Substitutions in a minibinder against an FlgD/Vpr Ig-like domain-containing protein

The target is an FlgD/Vpr Ig-like domain-containing protein from a Marinimicrobia bacterium, and the sequence used here may be only one domain of it.

Target sequence: MKRNDERQNFQFSSSPLTTDENIDQIPTRLAPEQNFPNPFNPVTTLRYTVPEKEIVNISVYDMRGKLVKTLVNSFQSSGKKTVHWNGTDSRDNTVSAGLYLYKINAGIFSQTKKMILLK

Starting binder sequence: SDEDMANFIKVGGEANIAMEEISNRKDLSKEEKIEILRKLQIEAVAKLSDEEDRELMRLGFEAYMKNIEEQ

Co-folded model of the target and the binder:
Amino acid sequence: MKRNDERQNFQFSSSPLTTDENIDQIPTRLAPEQNFPNPFNPVTTLRYTVPEKEIVNISVYDMRGKLVKTLVNSFQSSGKKTVHWNGTDSRDNTVSAGLYLYKINAGIFSQTKKMILLK
Amino acid sequence: SDEDMANFIKVGGEANIAMEEISNRKDLSKEEKIEILRKLQIEAVAKLSDEEDRELMRLGFEAYMKNIEEQ
């Protein structure tokens, strides 16, 4: 799949970095992967791909919906990203083993995934 | 679906509470704790309709039981 994007007119230029970044009028969506390892003890990795610069929020909630920790809340450039969670809350206290949720929001994109913490 | 997620959250919340309570029982052996958790696992899974959610619930209990065995 490719984008057609004629951003430049006459520049010799199209610099060597003309690129695949800005090809289309149909952008790809943010693409989060399931955390791994899952189950985990006590660290898990979340990988996601940002198709174009966007504010990304990734937050962990317990099964009652209480916010446990915000892992990401910032502008992110395009590209592949990695963030870790070590099973602690916002005060760095360890949390109980069991089922947790993480939610990824970026613009209108929103997805919730499930993960399992071991102790 | 939204209904499946809401149900998973309800069932999972009850499961997390139960798992913590059982883990803290000093009057139970590891084997007794695991026996109770297996029964709770079956009950929790039965409350879910989505097959992926059922598998995650099974894994949550299995991981918790394994952690107890390794204590």

All structures and all effects on binding described here are computed by a structure prediction model; none has been measured in a laboratory.

The first variant is A63K. A63 sits on the binder's helix 3, where its small methyl side chain only just reaches I116 and L118 on a strand of the target. For A63K, the model expects binding to fall sharply, so the substitution is not carried forward. It no longer gives a trustworthy placement for the binder, so there are no new contacts to read. A likely reason is that a long, charged side chain is a poor fit where a small one faces two greasy target residues.

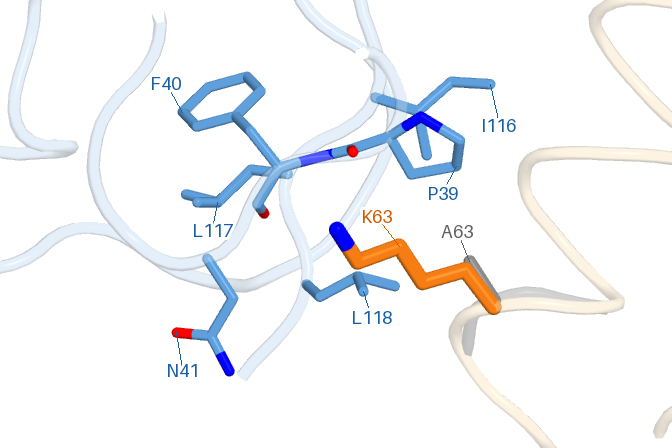
A63K laid onto the earlier design's pose, with the old side chain in gray, the new one in orange and target residues including I116, L117 and L118 in blue. Here and below, any dashes link polar atoms that lie close in one sampled model; the text counts only contacts that most of the models share.

The next variant, A63E, puts a negative charge at the same spot, again in place of an alanine that makes only slight contact with the target's I116 and L118. The modeled complex suggests that A63E, versus the best design so far, greatly loosens binding to the target. Once more the predicted pose is unreliable. Since lysine and glutamate carry opposite charges and both fail in the model, the sign of the charge is probably not the issue; bulk and charge of either kind remain plausible culprits.

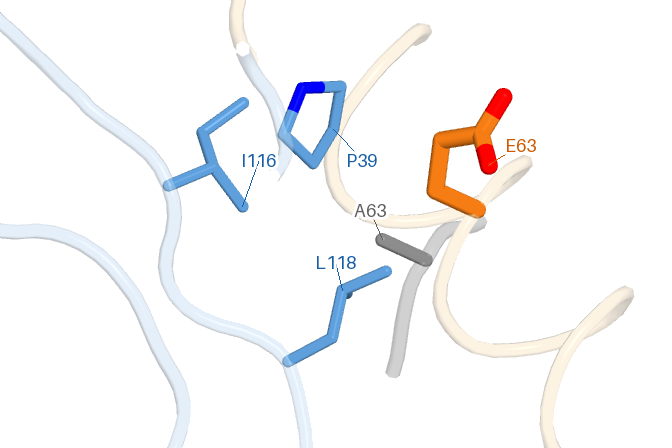
A63E on binder helix 3, shown with target residues P39, I116 and L118.

A63M separates those two ideas somewhat, because methionine is long but uncharged and greasy. The residue it replaces is still the alanine beside the target's I116 and L118. The A63M variant is thought to leave this binder less able to bind the target, though the predicted loss is not as large as with lysine or glutamate. The model again finds no dependable pose. This suggests that size alone is a problem here, and that charge may add to it.

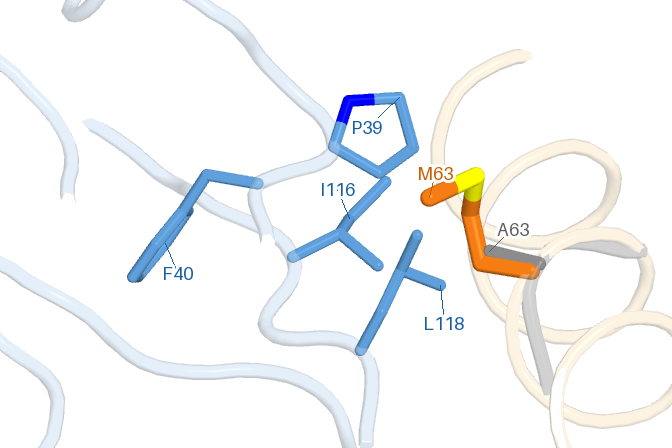
A63M laid onto the earlier design's pose, near target residues P39, F40, I116 and L118.

G12S moves to helix 1. G12 has no side chain beyond a hydrogen, and it lies just within reach of M63 in a target loop. Serine adds a small hydroxyl-bearing group. G12S weakens binding badly, according to the prediction, and the best design so far stays as it was. The binder's placement becomes uncertain, so the contacts cannot show why. One inference is that there is little spare room at G12, so that even a small side chain is too much.

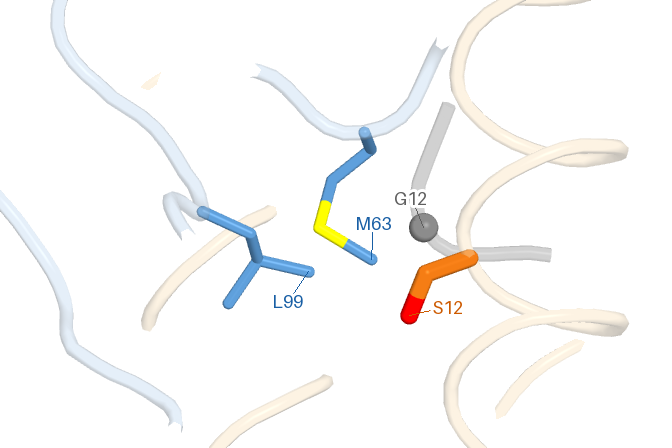
G12S on binder helix 1, with target residues M63 and L99.

I9H also falls on helix 1. I9 is a branched, greasy side chain resting against L101, a leucine on a target strand. Histidine is similar in bulk but polar, with a ring that can carry a charge. For I9H, the model expects binding to fall, and the pose is no longer predicted with confidence. The likely reason is polarity: a leucine offers histidine nothing to hydrogen-bond with, whereas it suits isoleucine well.

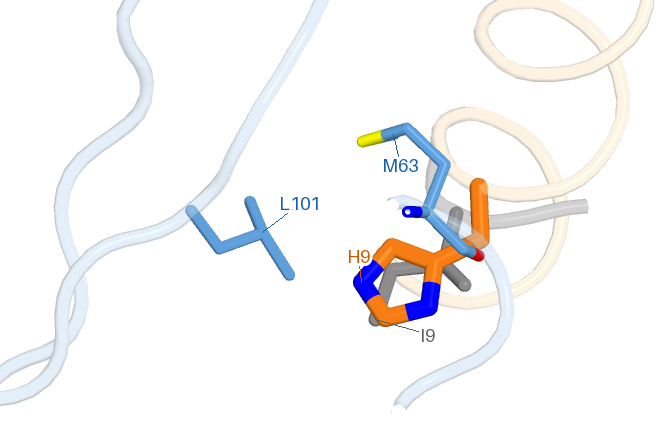
I9H on binder helix 1, with target residues M63 and L101.

N16A is two helical turns further along helix 1. N16 is a polar residue lying against the target's M63, and alanine trims it to a methyl group. The modeled complex suggests that N16A, versus the best design so far, tightens binding to the target by a large margin. A16 now rests against R64, the neighbor of M63. Trading one small contact for another does not explain so large a gain. A possible reason is that alanine suits a helix better than asparagine does, which would steady the binder itself. N16A is carried forward, and every later variant contains it unless position 16 is changed again.

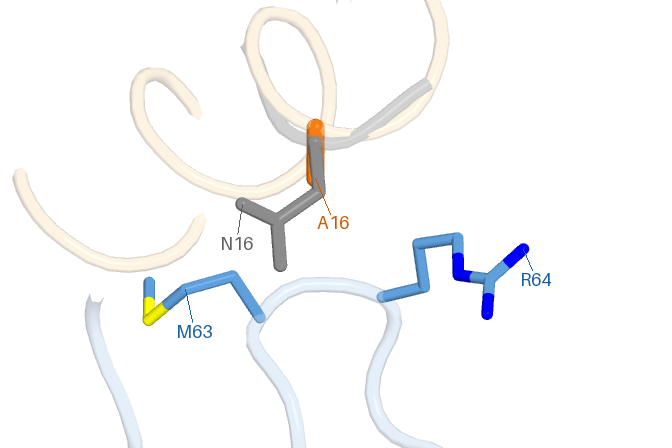
N16A, with the old binder laid onto the new pose, near target residues M63 and R64.

Q41K is on helix 2, and Q41 makes no lasting contact with the target. The substitution swaps a neutral polar side chain for a positively charged one. The Q41K variant is thought to leave this binder just as able to bind the target, give or take a little. K41 does not touch the target either, which fits the result: a surface residue facing away from the interface has little direct influence on it.

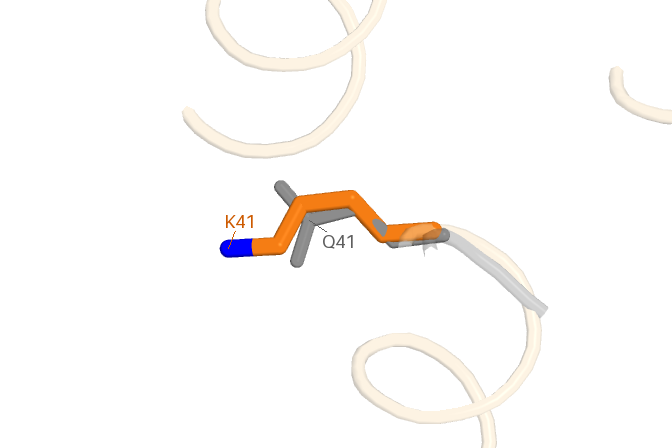
Q41K on binder helix 2, with no target residue close enough to be drawn.

E20D returns to helix 1, where E20 forms a salt bridge with the target's R64. Aspartate keeps the negative charge on a side chain one carbon shorter. E20D has roughly no effect on predicted binding, and the best design so far is unchanged. D20 still pairs with R64 and also lies against it. The retained charge probably accounts for the even result.

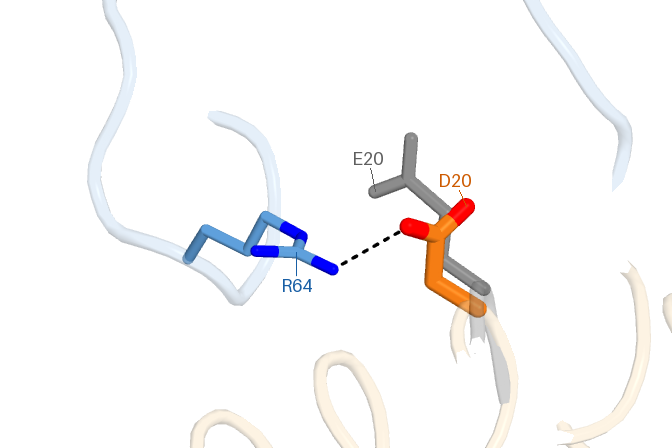
E20D on binder helix 1, with target residue R64.

A63K comes up a second time, now in the design carrying A16. In this background A63 lies close to A97, G98, L117 and L118 of the target, though its contact with each is slight. For A63K, the model expects binding to drop steeply, just as it did before, and the pose is again unreliable. The improvement at position 16 evidently does not make room for lysine here. The same inference holds: a long charged side chain is ill suited to a close, mostly greasy surface.

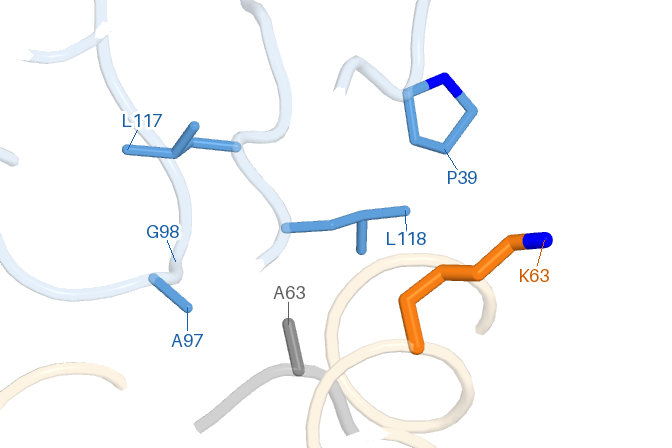
A63K in the design carrying A16, with target residues P39, A97, G98, L117 and L118.

The next variant, D53G/A63L, changes two positions on helix 3. D53 forms a salt bridge with the target's K114, and A63 is the alanine close to A97, G98, L117 and L118. The modeled complex suggests that D53G/A63L, versus the best design so far, loosens binding to the target. G53 has no charge to offer and hardly reaches K114, while L63 does lie against L118. Elsewhere M5 gains contact with K113 and E52 with K114, but M57 loses L99. Losing the salt bridge and crowding position 63 could each contribute; the pair cannot say which matters more.

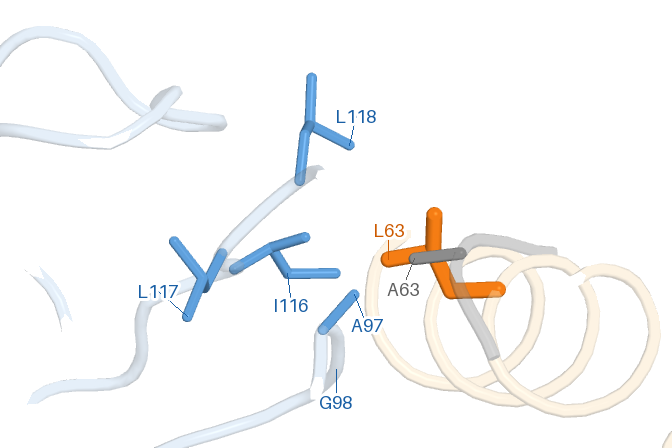
A63L from the D53G/A63L variant, with target residues A97, G98, I116, L117 and L118.

L56F trades one greasy side chain for a larger, aromatic one. L56, on helix 3, rests on K114 and I116 of the target. The L56F variant is thought to leave this binder about as able to bind the target as before, so leucine stays. F56 keeps both contacts and adds L99, but M5 lets go of K114. The gain and the loss may roughly cancel.

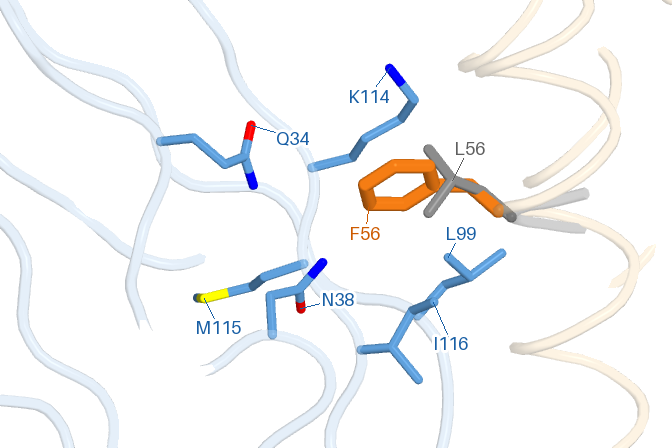
L56F on binder helix 3, with target residues including L99, K114 and I116.

A16M/N67Q combines a change on helix 1 with one on helix 3. A16 touches the target's R64, and N67 just grazes K119. Both new side chains are longer than the old ones. A16M/N67Q improves binding, by the model's estimate, and both substitutions are carried forward. M16 now covers D62, M63 and R64, while Q67 lies along S96, A97 and K119 and hydrogen-bonds to the backbone of A97. Greater reach at both sites is a plausible reason, but the two changes were made together, so the credit cannot be divided.

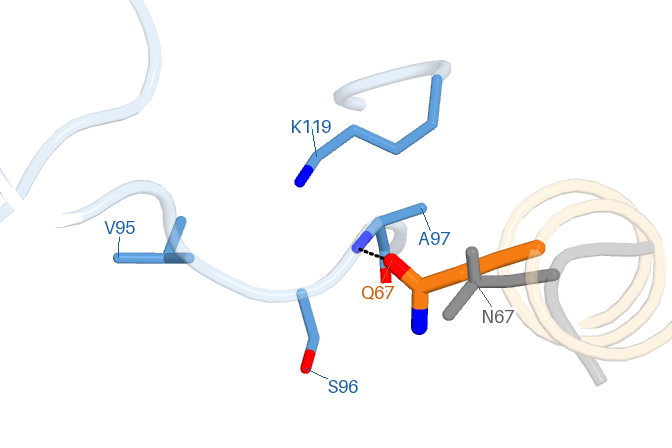
N67Q from the A16M/N67Q variant, with target residues V95, S96, A97 and K119.

D53A tests position 53 by itself. As before, D53 on helix 3 holds a salt bridge with the target's K114, and alanine removes the charge and most of the side chain. For D53A, the model expects binding to fall a long way. A53 has no steady contact with the target. The simplest inference is that K114 loses its oppositely charged partner and nothing takes its place.

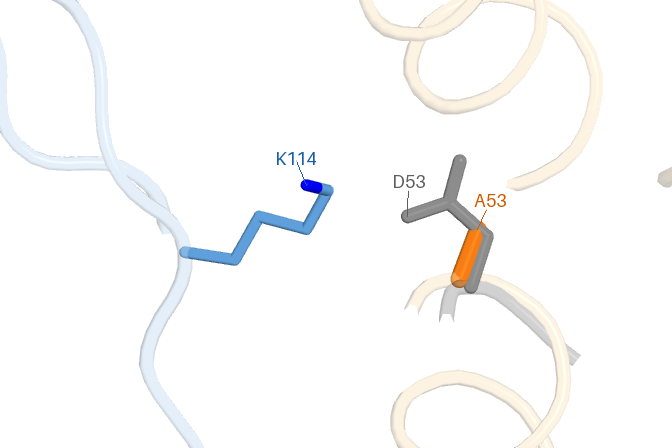
D53A on binder helix 3, with target residue K114.

E20Y replaces the glutamate that pairs with R64 on helix 1, this time with a large, neutral aromatic residue. The modeled complex suggests that E20Y, versus the best design so far, leaves binding to the target about where it was. The salt bridge is gone, but Y20 lies against R64 instead. An aromatic ring can sit favorably beside a positive charge, which may make up for the lost pairing.

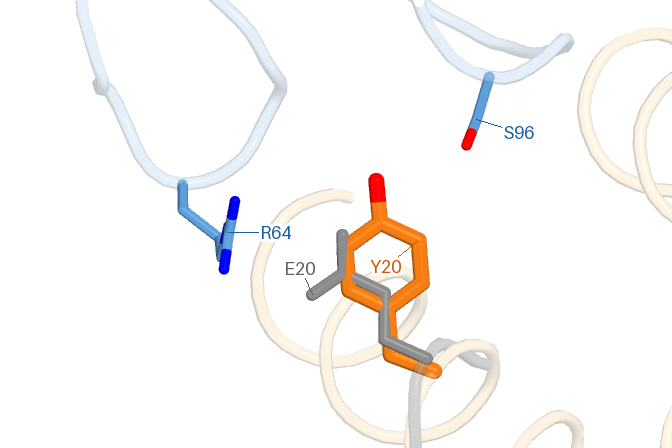
E20Y on binder helix 1, with target residues R64 and S96.

M5N/E20W changes both ends of helix 1's contact surface. M5 rests on T112 and K114 of the target, and E20 makes its salt bridge with R64. The M5N/E20W variant is thought to leave this binder far less able to bind the target. N5 hydrogen-bonds to K114 but no longer covers T112, and W20 has no steady contact at all. Lost greasy contact at one end and a lost partner for R64 at the other could both matter, and this variant cannot separate them.

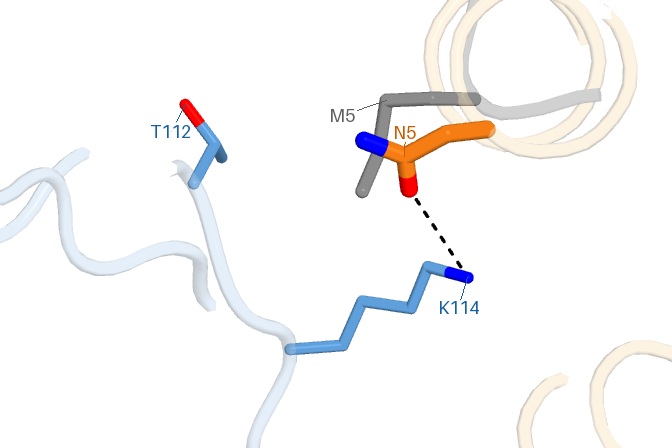
M5N from the M5N/E20W variant, with target residues T112 and K114.

M16E puts a negative charge where M16 covers D62, M63 and R64. M16E has little or no effect on binding in the prediction, and methionine stays. E16 touches the same three residues and hydrogen-bonds to the backbone of M63, but it also sits near D62, which carries the same charge. The new hydrogen bond and that repulsion may offset each other.

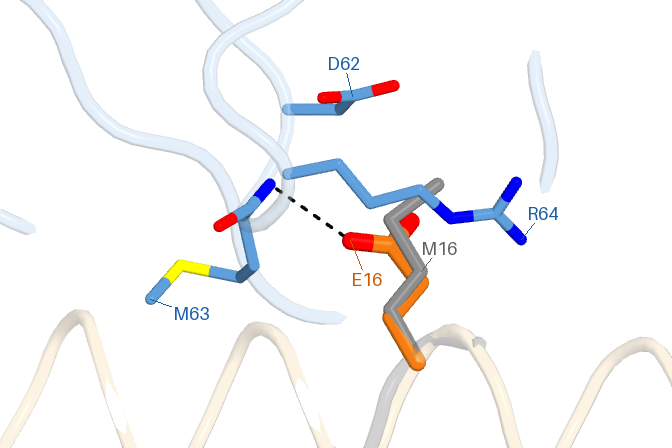
M16E on binder helix 1, with target residues D62, M63 and R64.

K66Q is near the end of helix 3, where the side chain of K66 hydrogen-bonds to the backbone of the target's K119. Glutamine is shorter and uncharged. For K66Q, the model expects binding to hold roughly steady. Q66 makes no steady contact with the target, so the hydrogen bond is lost at no clear cost. It probably contributes little in this design.

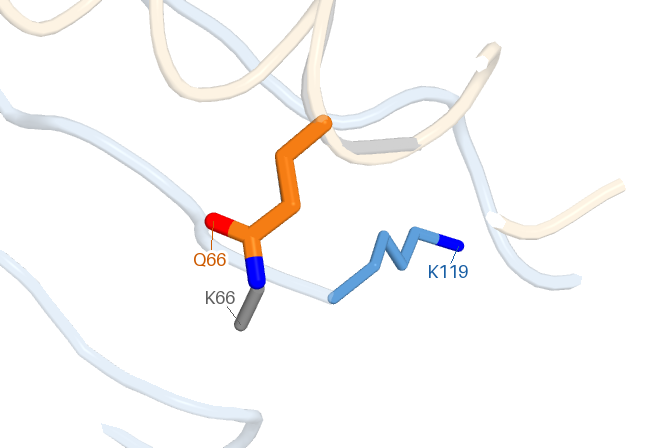
K66Q on binder helix 3, with target residue K119.

I17K/A63L pairs a change on helix 1 with another on helix 3. I17 lies against the target's R64, and A63 sits close to A97, G98, I116, L117 and L118. The modeled complex suggests that I17K/A63L, versus the best design so far, loosens binding to the target. K17 still touches R64, though both are positively charged, and L63 lies against L118. Meanwhile M16 loses D62 and M63, and Q67 loses S96. Like charges at one site and added bulk at the other are both possible causes, and neither is isolated.

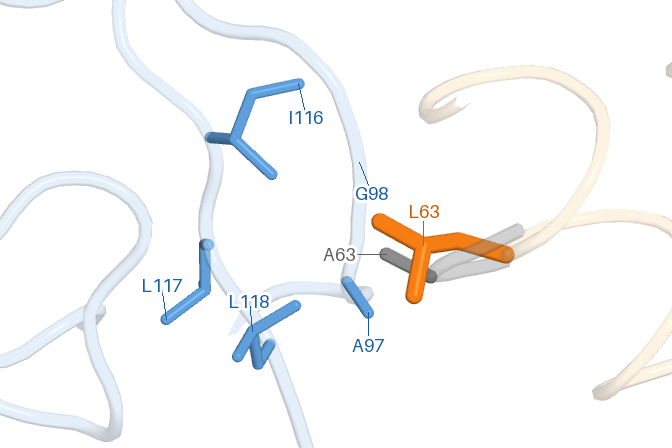
A63L from the I17K/A63L variant, with target residues A97, G98, I116, L117 and L118.

M16Y returns to position 16 and replaces the methionine over D62, M63 and R64 with a bulky aromatic residue that also carries a hydroxyl. The M16Y variant is thought to leave this binder about as able to bind the target, and M16 is kept. Y16 holds on to M63 but swaps D62 and R64 for G98 and L99, with a hydrogen bond to the backbone of L99. One set of contacts seems to stand in for the other.

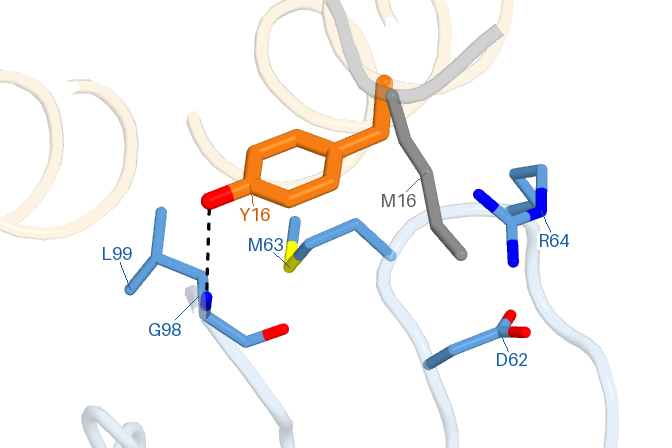
M16Y on binder helix 1, with target residues D62, M63, R64, G98 and L99.

The best design overall is therefore the A16M/N67Q variant, which differs from the starting binder by N16M and N67Q. The model expects it to bind far more strongly than the start, and its interface is predicted with confidence.

Final binder sequence: SDEDMANFIKVGGEAMIAMEEISNRKDLSKEEKIEILRKLQIEAVAKLSDEEDRELMRLGFEAYMKQIEEQ

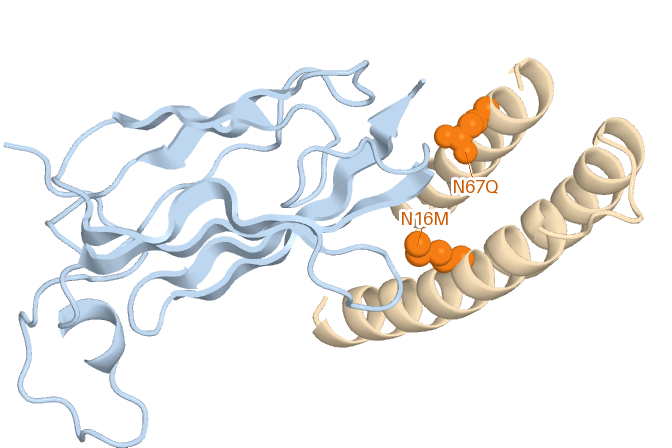
The whole final complex, with the target in pale blue, the binder in pale orange and the side chains that differ from the start as orange spheres.

Taken together, the predictions favor a binder that lays helices 1 and 3 across the target's greasy strand residues and meets the charged residues around them. On helix 1, M5, F8 and I9 cover T112, K114, M63, L99 and L101. Position 9 favors a greasy side chain over histidine, and M5 is probably worth keeping, though it was changed only alongside E20. On helix 3, L56, M57 and L59 cover K114, L99 and I116, and position 56 accepts either leucine or phenylalanine.

Charge matters most clearly at position 53, where an acid facing K114 is favored and alanine is heavily penalized. Position 20 is more forgiving: glutamate, aspartate and tyrosine all do about equally well beside R64, while tryptophan was tried only in a pair that did badly. Position 16 favors leaving asparagine behind, and methionine, glutamate and tyrosine are nearly interchangeable there. Glutamine at 67 reaches the loop at S96 and A97, but its own share of the gain is unknown. The hydrogen bond from K66 appears dispensable.

The clearest thing to avoid is bulk where the helices come close to the target. At position 63, lysine, glutamate and methionine are all predicted to hurt, with the charged pair worst, and leucine appears only in pairs that lose ground. At position 12, even serine is too much. The predictions favor keeping alanine and glycine at those two sites and looking for gains where a longer side chain has room to reach the target.